A minibinder for the thermostable hemolysin of Congregibacter

The binder covers a surface of Congregibacter thermostable hemolysin where two short helical stretches and their loops meet several strands. Nonpolar side chains lie there alongside charged ones and exposed backbone.

Target: MNNFVFSMVDAASEDYAASVEFALAAYGSSPLQSIRQAFPSYACMYRHAKLAAVCGVRGANRGLFLEQFMEERADDYIARHEGSPVARSAIAELGAFYARSPALVPMFATQIEKMLGGQGYSHALVLSPSAAGTLADWCKERATMAVASDHRPGDPQEPKTLKVSVIALDA

Starting binder, 85 residues: SVEEFIERVVELAREYVPSLTDEELEEARRALRAVFPGVDVAPIYEEMEEVRRREPHLALRVVARELRKSPEGRGLIVRLLMAFV

Co-folded model of the target and the binder:
């Protein structure tokens, strides 16, 4: 049964508010929830005409949130790992990811690559660990950079390291 | 002053993320006040403005670099990243 529809939804679309609300369901309240709502568009998957997964998409022409915490600019970092220059306009940032079921993620990741590649993006940034970071398991991960560590004295658990992963979108 | 620096950082954050609410901006000011009260912000402000004129989407990287220099600033970075989805 193959009743999936995929589309890019921007703020001009009547579906934009529903996409934002769907993404918010995954993350609960946060003092900085507007960062999620700053995504200008969403990659959306519908199953049987109902929203089944979303992922927020931002291009470098709006600035990249994760880039602000990287030790080098995203285009330089990607170019070094690829061995050739990458235009900033070809770099996306993904977040606000939510799927109704983890079983949907491999198909959604394939369609995100296809949709964003069709818009001229060659690479994307995701935060790991995070919901969007699971895309690094299904897309071609090219590089990772540690950007923060949450170590608490006296905590016997391993310190959490937050990383920016670079994924290729033209596989 | 530190307060002038914080207001400029908040102004840049709003240019970058126009959907920030007044409540969220006030939380950001409070968090920044906890990080910077002993820091000479003048050279940081000058560098941030220089970067903004040339590469406006990279100016807040200057602030993030300074945040990494203290435990309070590193904690703020984690909070900001965990709010990102």
């Amino acid at each position: 049964m193959n009743n999936f529809v995929f589309s890019m939804v921007d703020a001009a679309s009547e579906d934009y508010a529903a996409s934002v609300e769907f993404a918010l369901a995954a993350y609960g309240s946060s003092p900085l929830q507007s960062i999620r709502q700053a995504f200008p568009s969403y990659a959306c998957m519908y199953r049987h005409a109902k929203l089944a997964a979303v992922c927020g998409v931002r291009g470098a022409n709006r600035g990249l949130f994760l880039e602000q915490f990287m030790e080098e600019r995203a285009d330089d970092y990607i170019a070094r790992h690829e061995g050739s220059p990458v235009a900033r306009s070809a770099i996306a940032e993904l977040g606000a990811f939510y799927a109704r079921s983890p079983a949907l993620v491999p198909m959604f990741a394939t369609q995100i690559e296809k949709m964003l590649g069709g818009q001229g993006y060659s690479h994307a940034l995701v935060l790991s660990p995070s919901a969007a970071g699971t895309l690094a398991d299904w897309c071609k991960e090219r590089a990772t950079m540690a950007v923060a560590s949450d170590h608490r004295p006296g905590d016997p658990q391993e310190p959490k390291t937050l990383k920016v992963s670079v994924i290729a979108l033209d596989a | 002053s530190v307060e002038e620096f914080i207001e400029r950082v908040v102004e840049l954050a709003r240019e970058y993320v126009p959907s920030l609410t007044d409540e969220e901006l006030e939380e950001a000011r409070r968090a920044l006040r906890a990080v910077f009260p002993g820091v000479d912000v003048a050279p940081i402000y000058e560098e941030m403005e220089e970067v903004r004129r040339r590469e406006p989407h990279l100016a807040l990287r200057v602030v993030a670099r300074e945040l990494r220099k203290s435990p309070e600033g590193r904690g703020l970075i984690v909070r900001l990243l965990m709010a990102f989805v």

Every structure and binding outcome here comes from prediction, with nothing measured. Each round makes two swaps in the binder and is compared with the baseline, the best design so far.

Round 1. Arg61Leu replaces a side chain that hydrogen-bonds to the backbone of target Glu67, Met70 and Glu71, and Ile77Trp enlarges one resting on target Phe69. With these swaps, the binder is predicted to bind far less tightly. No reliable pose emerges. Leucine cannot make those bonds and tryptophan may crowd the site, but either could be responsible.

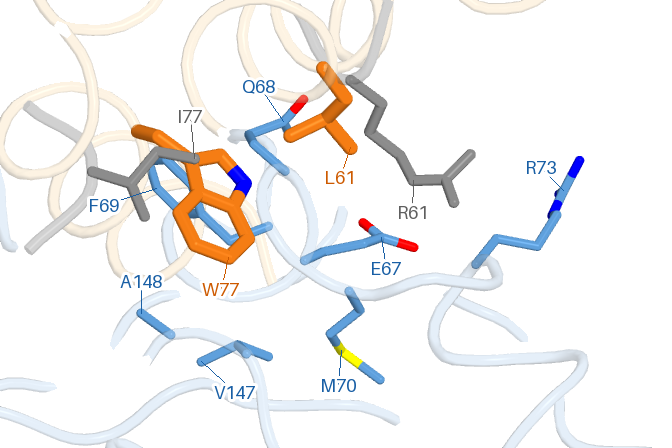
Arg61Leu and Ile77Trp near target Glu67, Gln68 and Phe69, with old side chains gray, new ones orange and target residues blue. Each close-up shows one of several predicted models, with close polar atoms joined by dashes; only those that persist from model to model count as bonds in the text.

Round 2. Glu55Met removes a salt bridge to target Arg73, while Leu80Phe alters a contact with target Leu32 and Phe69. Against the baseline, the pair is predicted to make a much poorer binder. Its placement is uncertain, so the contacts offer no explanation.

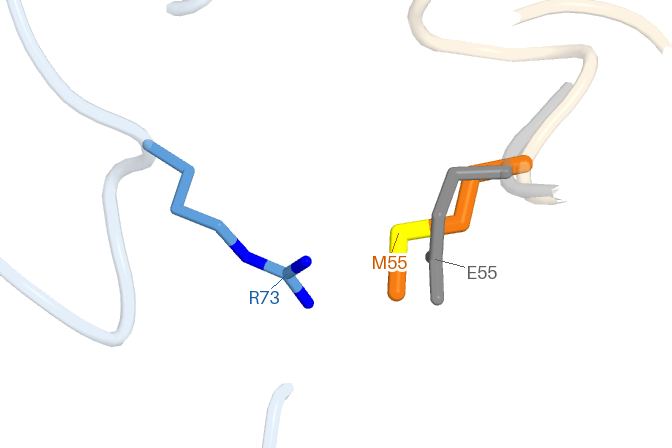
Glu55Met beside target Arg73.

Round 3. His57Glu changes a loop residue touching target Asn61, Arg62 and Gly63, and Leu58Asn one lying against target Glu67 and Arg73. If these go ahead, the baseline is expected to be roughly matched. Glu57 keeps a backbone bond to target Gln68, and Asn58 adds a hydrogen bond there, perhaps offsetting lost packing. Neither is kept.

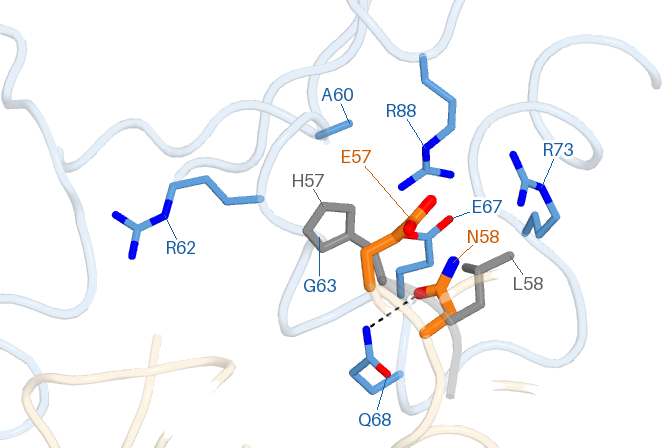
His57Glu and Leu58Asn near target Arg62, Gln68 and Arg73.

Round 4. Arg61Thr shortens the arginine that reaches target Glu67, Met70 and Glu71, and Val85Tyr replaces the terminal residue, backbone-bonded to target Ala96. The modelled binder holds on about as tightly. Thr61 retains only target Gln68, while Tyr85 nestles against target Phe39, Phe65, Leu66 and Leu127 and hydrogen-bonds to Glu93. A gain may be cancelling a loss; the baseline stays.

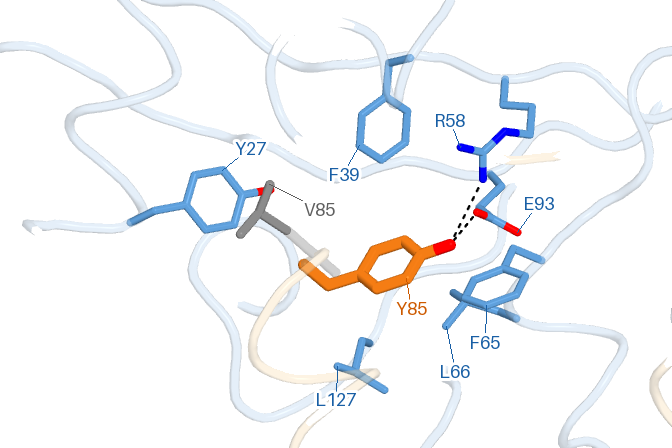
Val85Tyr among target Phe39, Phe65, Glu93 and Leu127.

Round 5. Ser19Asp puts a charge where serine grazes target Gln37 and Ala38, and Ile77Ala trims the contact with target Phe69. The prediction is a far poorer binder, with no dependable pose. Both replacements of Ile77 fare badly, hinting that size matters there, though neither comes alone.

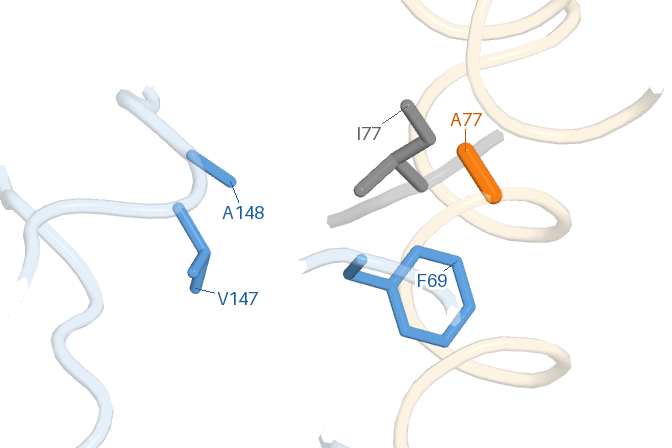
Ile77Ala near target Phe69, Val147 and Ala148.

Round 6. Glu55Ser gives up the salt bridge to target Arg73, and Leu60Asn makes a residue leaning on target Gln68 polar. The baseline is expected to remain much the better binder. The variant cannot be placed confidently; losing leucine's nonpolar packing is one possible cause.

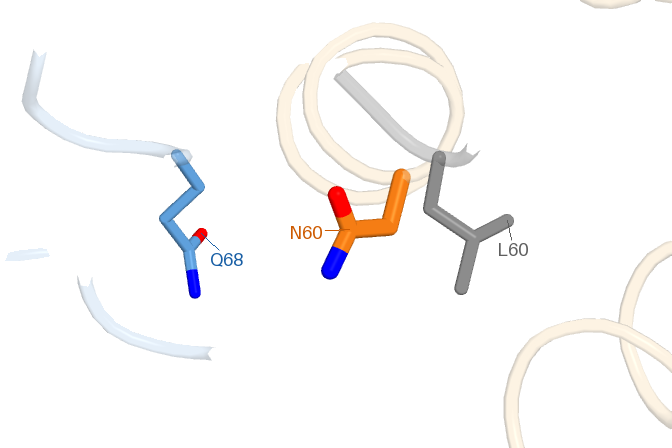
Leu60Asn beside target Gln68.

Round 7. Glu24Leu removes a hydrogen bond to target Ser34, and Arg61Leu again removes those to the target's backbone. Computed binding is far weaker, without a settled pose. Leu61 is shared with round 1, but since threonine is tolerated alongside Tyr85, arginine is not always required.

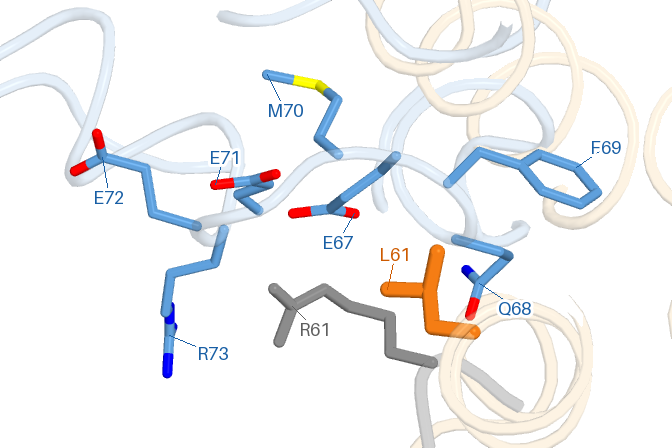
Arg61Leu near target Glu67, Met70 and Glu71.

Round 8. Leu60Ile reshapes the contact with target Gln68, and Val85Pro changes the residue backbone-bonded to target Ala96. Together they are predicted to leave a much poorer binder, and no trustworthy pose results. Proline lacks a backbone NH, and isoleucine branches close to the helix backbone; either might disturb the fit.

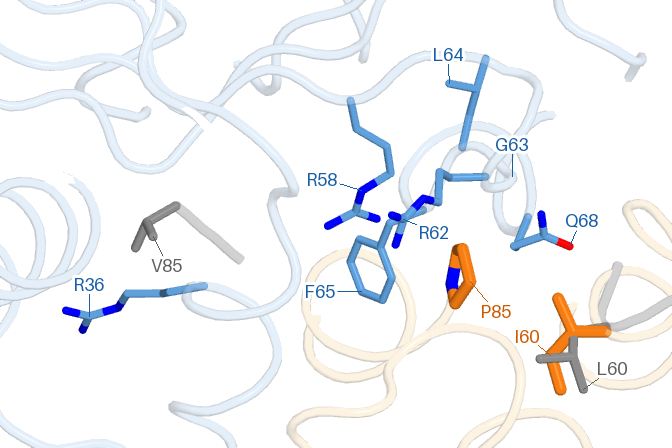
Val85Pro and Leu60Ile near target Arg36, Phe65 and Gln68.

Round 9. Pro37Arg changes a loop residue with no lasting target contact, and Val78Tyr enlarges one touching target Asp150. With both, the baseline is expected to be outperformed. Tyr78 spreads across target Ala148, Ser149, Asp150 and Leu162, while Arg37 makes no regular contact. The ring's wider coverage is the likelier cause, though it is not tested separately. Both swaps enter the baseline.

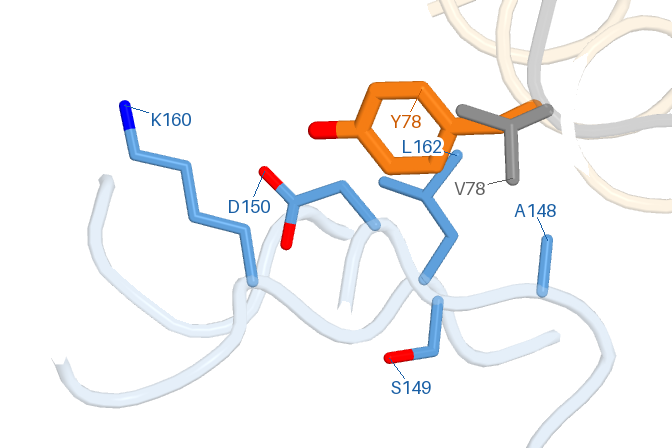
Val78Tyr against target Ala148, Ser149, Asp150 and Leu162.

Round 10. Tyr16Gly deletes a ring that lies on target Gly63 and Leu64 and hydrogen-bonds to Gln68, while Glu55Gly deletes the bridge to target Arg73. The binder is predicted to bind less tightly. Gly16 only brushes target Ala38, Gly55 loses touch, and binder Phe84 leaves target Phe39 and Leu66. Lost packing and added flexibility may both contribute.

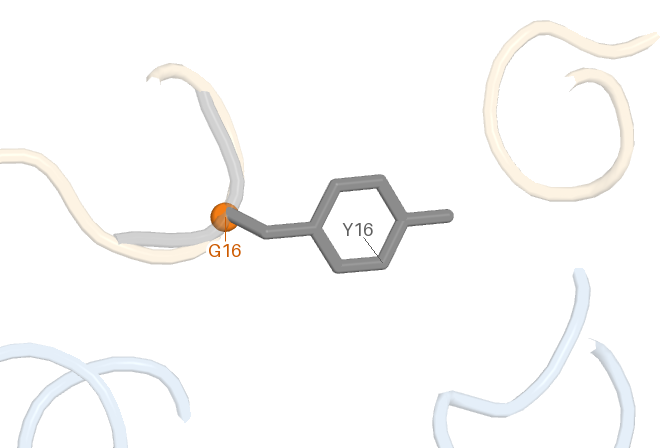
Tyr16Gly, with no target residue near enough to draw.

Round 11. Ile44Leu changes a residue without stable target contact, and His57Glu again replaces the histidine on target Asn61, Arg62 and Gly63. Predicted binding is essentially unchanged. Leu44 stays clear, while Glu57 trades bonds to the target loop for a salt bridge with target Arg88, apparently an even exchange. Neither is adopted.

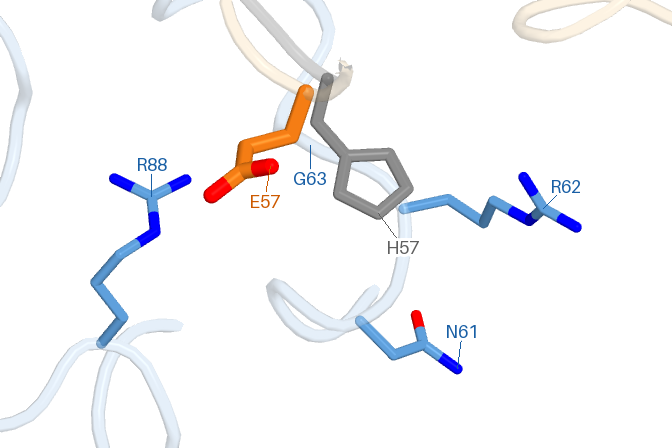
His57Glu near target Arg62, Gly63 and Arg88.

Round 12. Arg68Tyr replaces a hydrogen-bond donor to the backbone of target Phe69, and Leu80Asn a leucine resting on that same residue. The baseline is expected to stay the better binder. Tyr68 keeps the bond and adds one to target Val147, but Asn80 loses contact. That points toward the missing nonpolar packing as the cost.

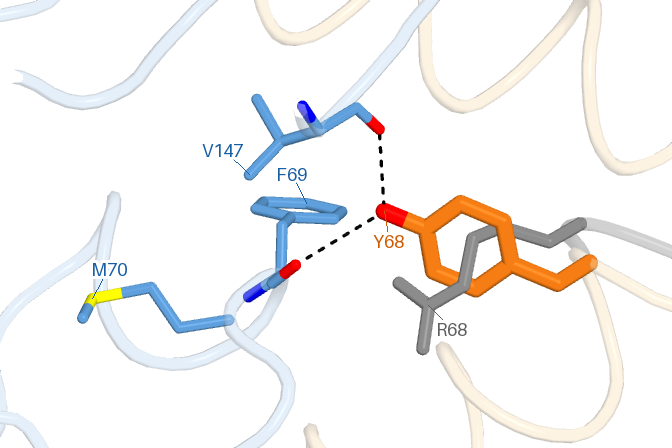
Arg68Tyr near target Phe69, Met70 and Val147.

Round 13. Arg68Pro removes that donor to target Phe69, and Ala83Ser alters a residue tucked against target Leu32 and Ile35. In the model, binding weakens. Pro68 makes no steady contact, while Ser83 bonds to target Ser30 but leaves Ile35. Binder Tyr78 also slips off target Ala148 and Ser149, possibly because proline distorts the preceding helix.

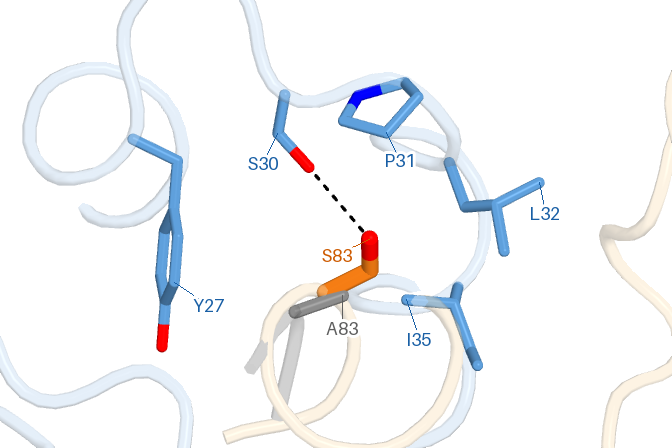
Ala83Ser near target Ser30, Leu32 and Ile35.

Round 14. Leu60Glu charges the residue on target Gln68, and Phe84Lys replaces a ring surrounded by target Ile35, Phe39, Phe65, Leu66 and Leu127. The predicted result is a far poorer binder, lacking a credible pose. Burying lysine in that oily pocket is probably costly, although every swap of Leu60 also accompanies a large drop.

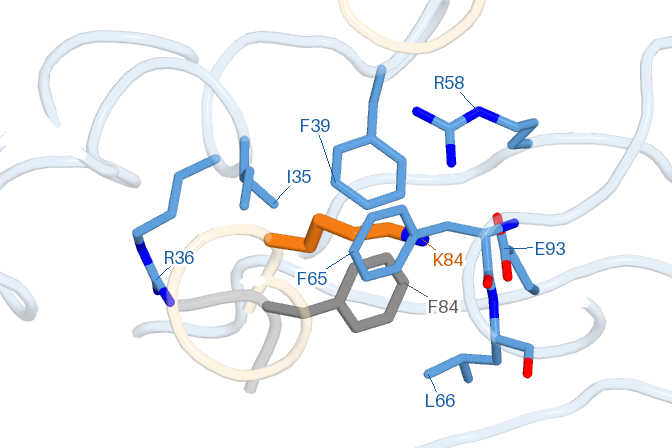
Phe84Lys among target Ile35, Phe39, Phe65 and Leu66.

Round 15. Glu55Asn neutralizes the partner of target Arg73, and Leu80Phe again enlarges the residue on target Phe69. The baseline is expected to be about matched. Phe80 keeps that packing, and Asn55 merely skims target Arg88. The salt bridge thus seems dispensable here, and round 2 may reflect methionine or the earlier baseline. Neither swap is retained.

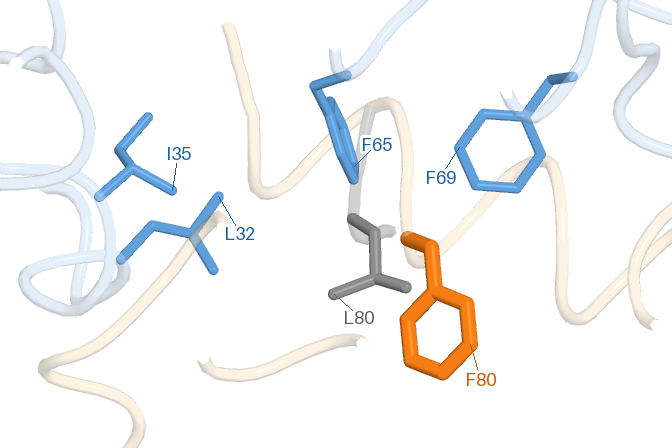
Leu80Phe near target Leu32, Phe65 and Phe69.

Round 16. Arg61Met removes the donors to the target's backbone, and Leu81Ala shrinks a side chain set among target Phe65, Phe69, Leu127 and Val147. Binding is computed to be far weaker. Met61 still packs but makes no hydrogen bonds, Ala81 reaches only target Phe69, and binder Phe84 loses part of its pocket. A cavity at position 81 plausibly compounds the missing bonds.

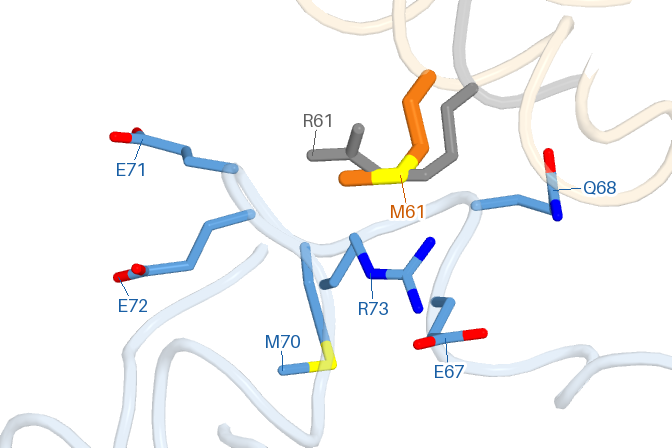
Arg61Met near target Glu67, Gln68, Glu71 and Glu72.

Round 17. Leu20Phe enlarges a loop residue that scarcely reaches target Ser34, and Tyr45Phe changes one with no persistent target contact. The pair is predicted to make a better binder. Phe20 now rests on target Ile35, as does binder Val17, while Phe45 stays off the interface. Extra nonpolar cover probably helps, though an internal effect of Phe45 is possible. Both are kept.

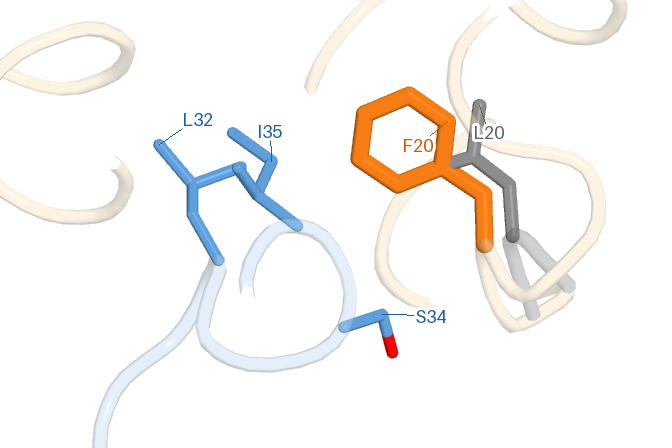
Leu20Phe near target Leu32, Ser34 and Ile35.

The best design is that of round 17, carrying Leu20Phe, Pro37Arg, Tyr45Phe and Val78Tyr. It is predicted to bind far better than the start, with a confidently modelled interface.

Final binder: SVEEFIERVVELAREYVPSFTDEELEEARRALRAVFRGVDVAPIFEEMEEVRRREPHLALRVVARELRKSPEGRGLIYRLLMAFV

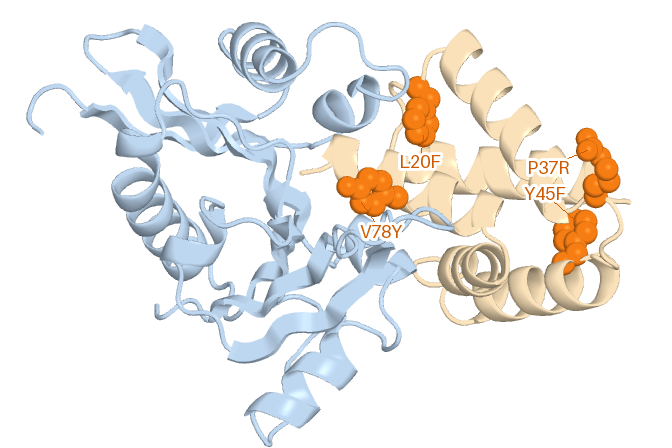
The final complex, with the target pale blue, the binder pale orange and side chains differing from the start as orange spheres.

Because swaps come in pairs, conclusions about single positions remain inferences. The predictions favor a nonpolar face on the binder's last helix: Phe84 in the pocket around target Phe39, Phe65 and Leu66, with Ile77 and Leu81 against target Phe69 and leucine or phenylalanine at 80. They also favor aromatic rings around that core, with Tyr78 across target Ala148 to Asp150, Phe20 on target Ile35 and Tyr16 on target Gly63 and Leu64.

Along target Glu67 to Glu71, the predictions favor binder Leu60 for packing and Arg61 for bonds to exposed backbone. Binder positions 57 and 58 accept polar alternatives, and 55 accepts asparagine, without predicted gain. The changes to avoid are shrinking or charging the nonpolar core, purely nonpolar side chains at 61, glycine at 16 and proline at 68 or 85.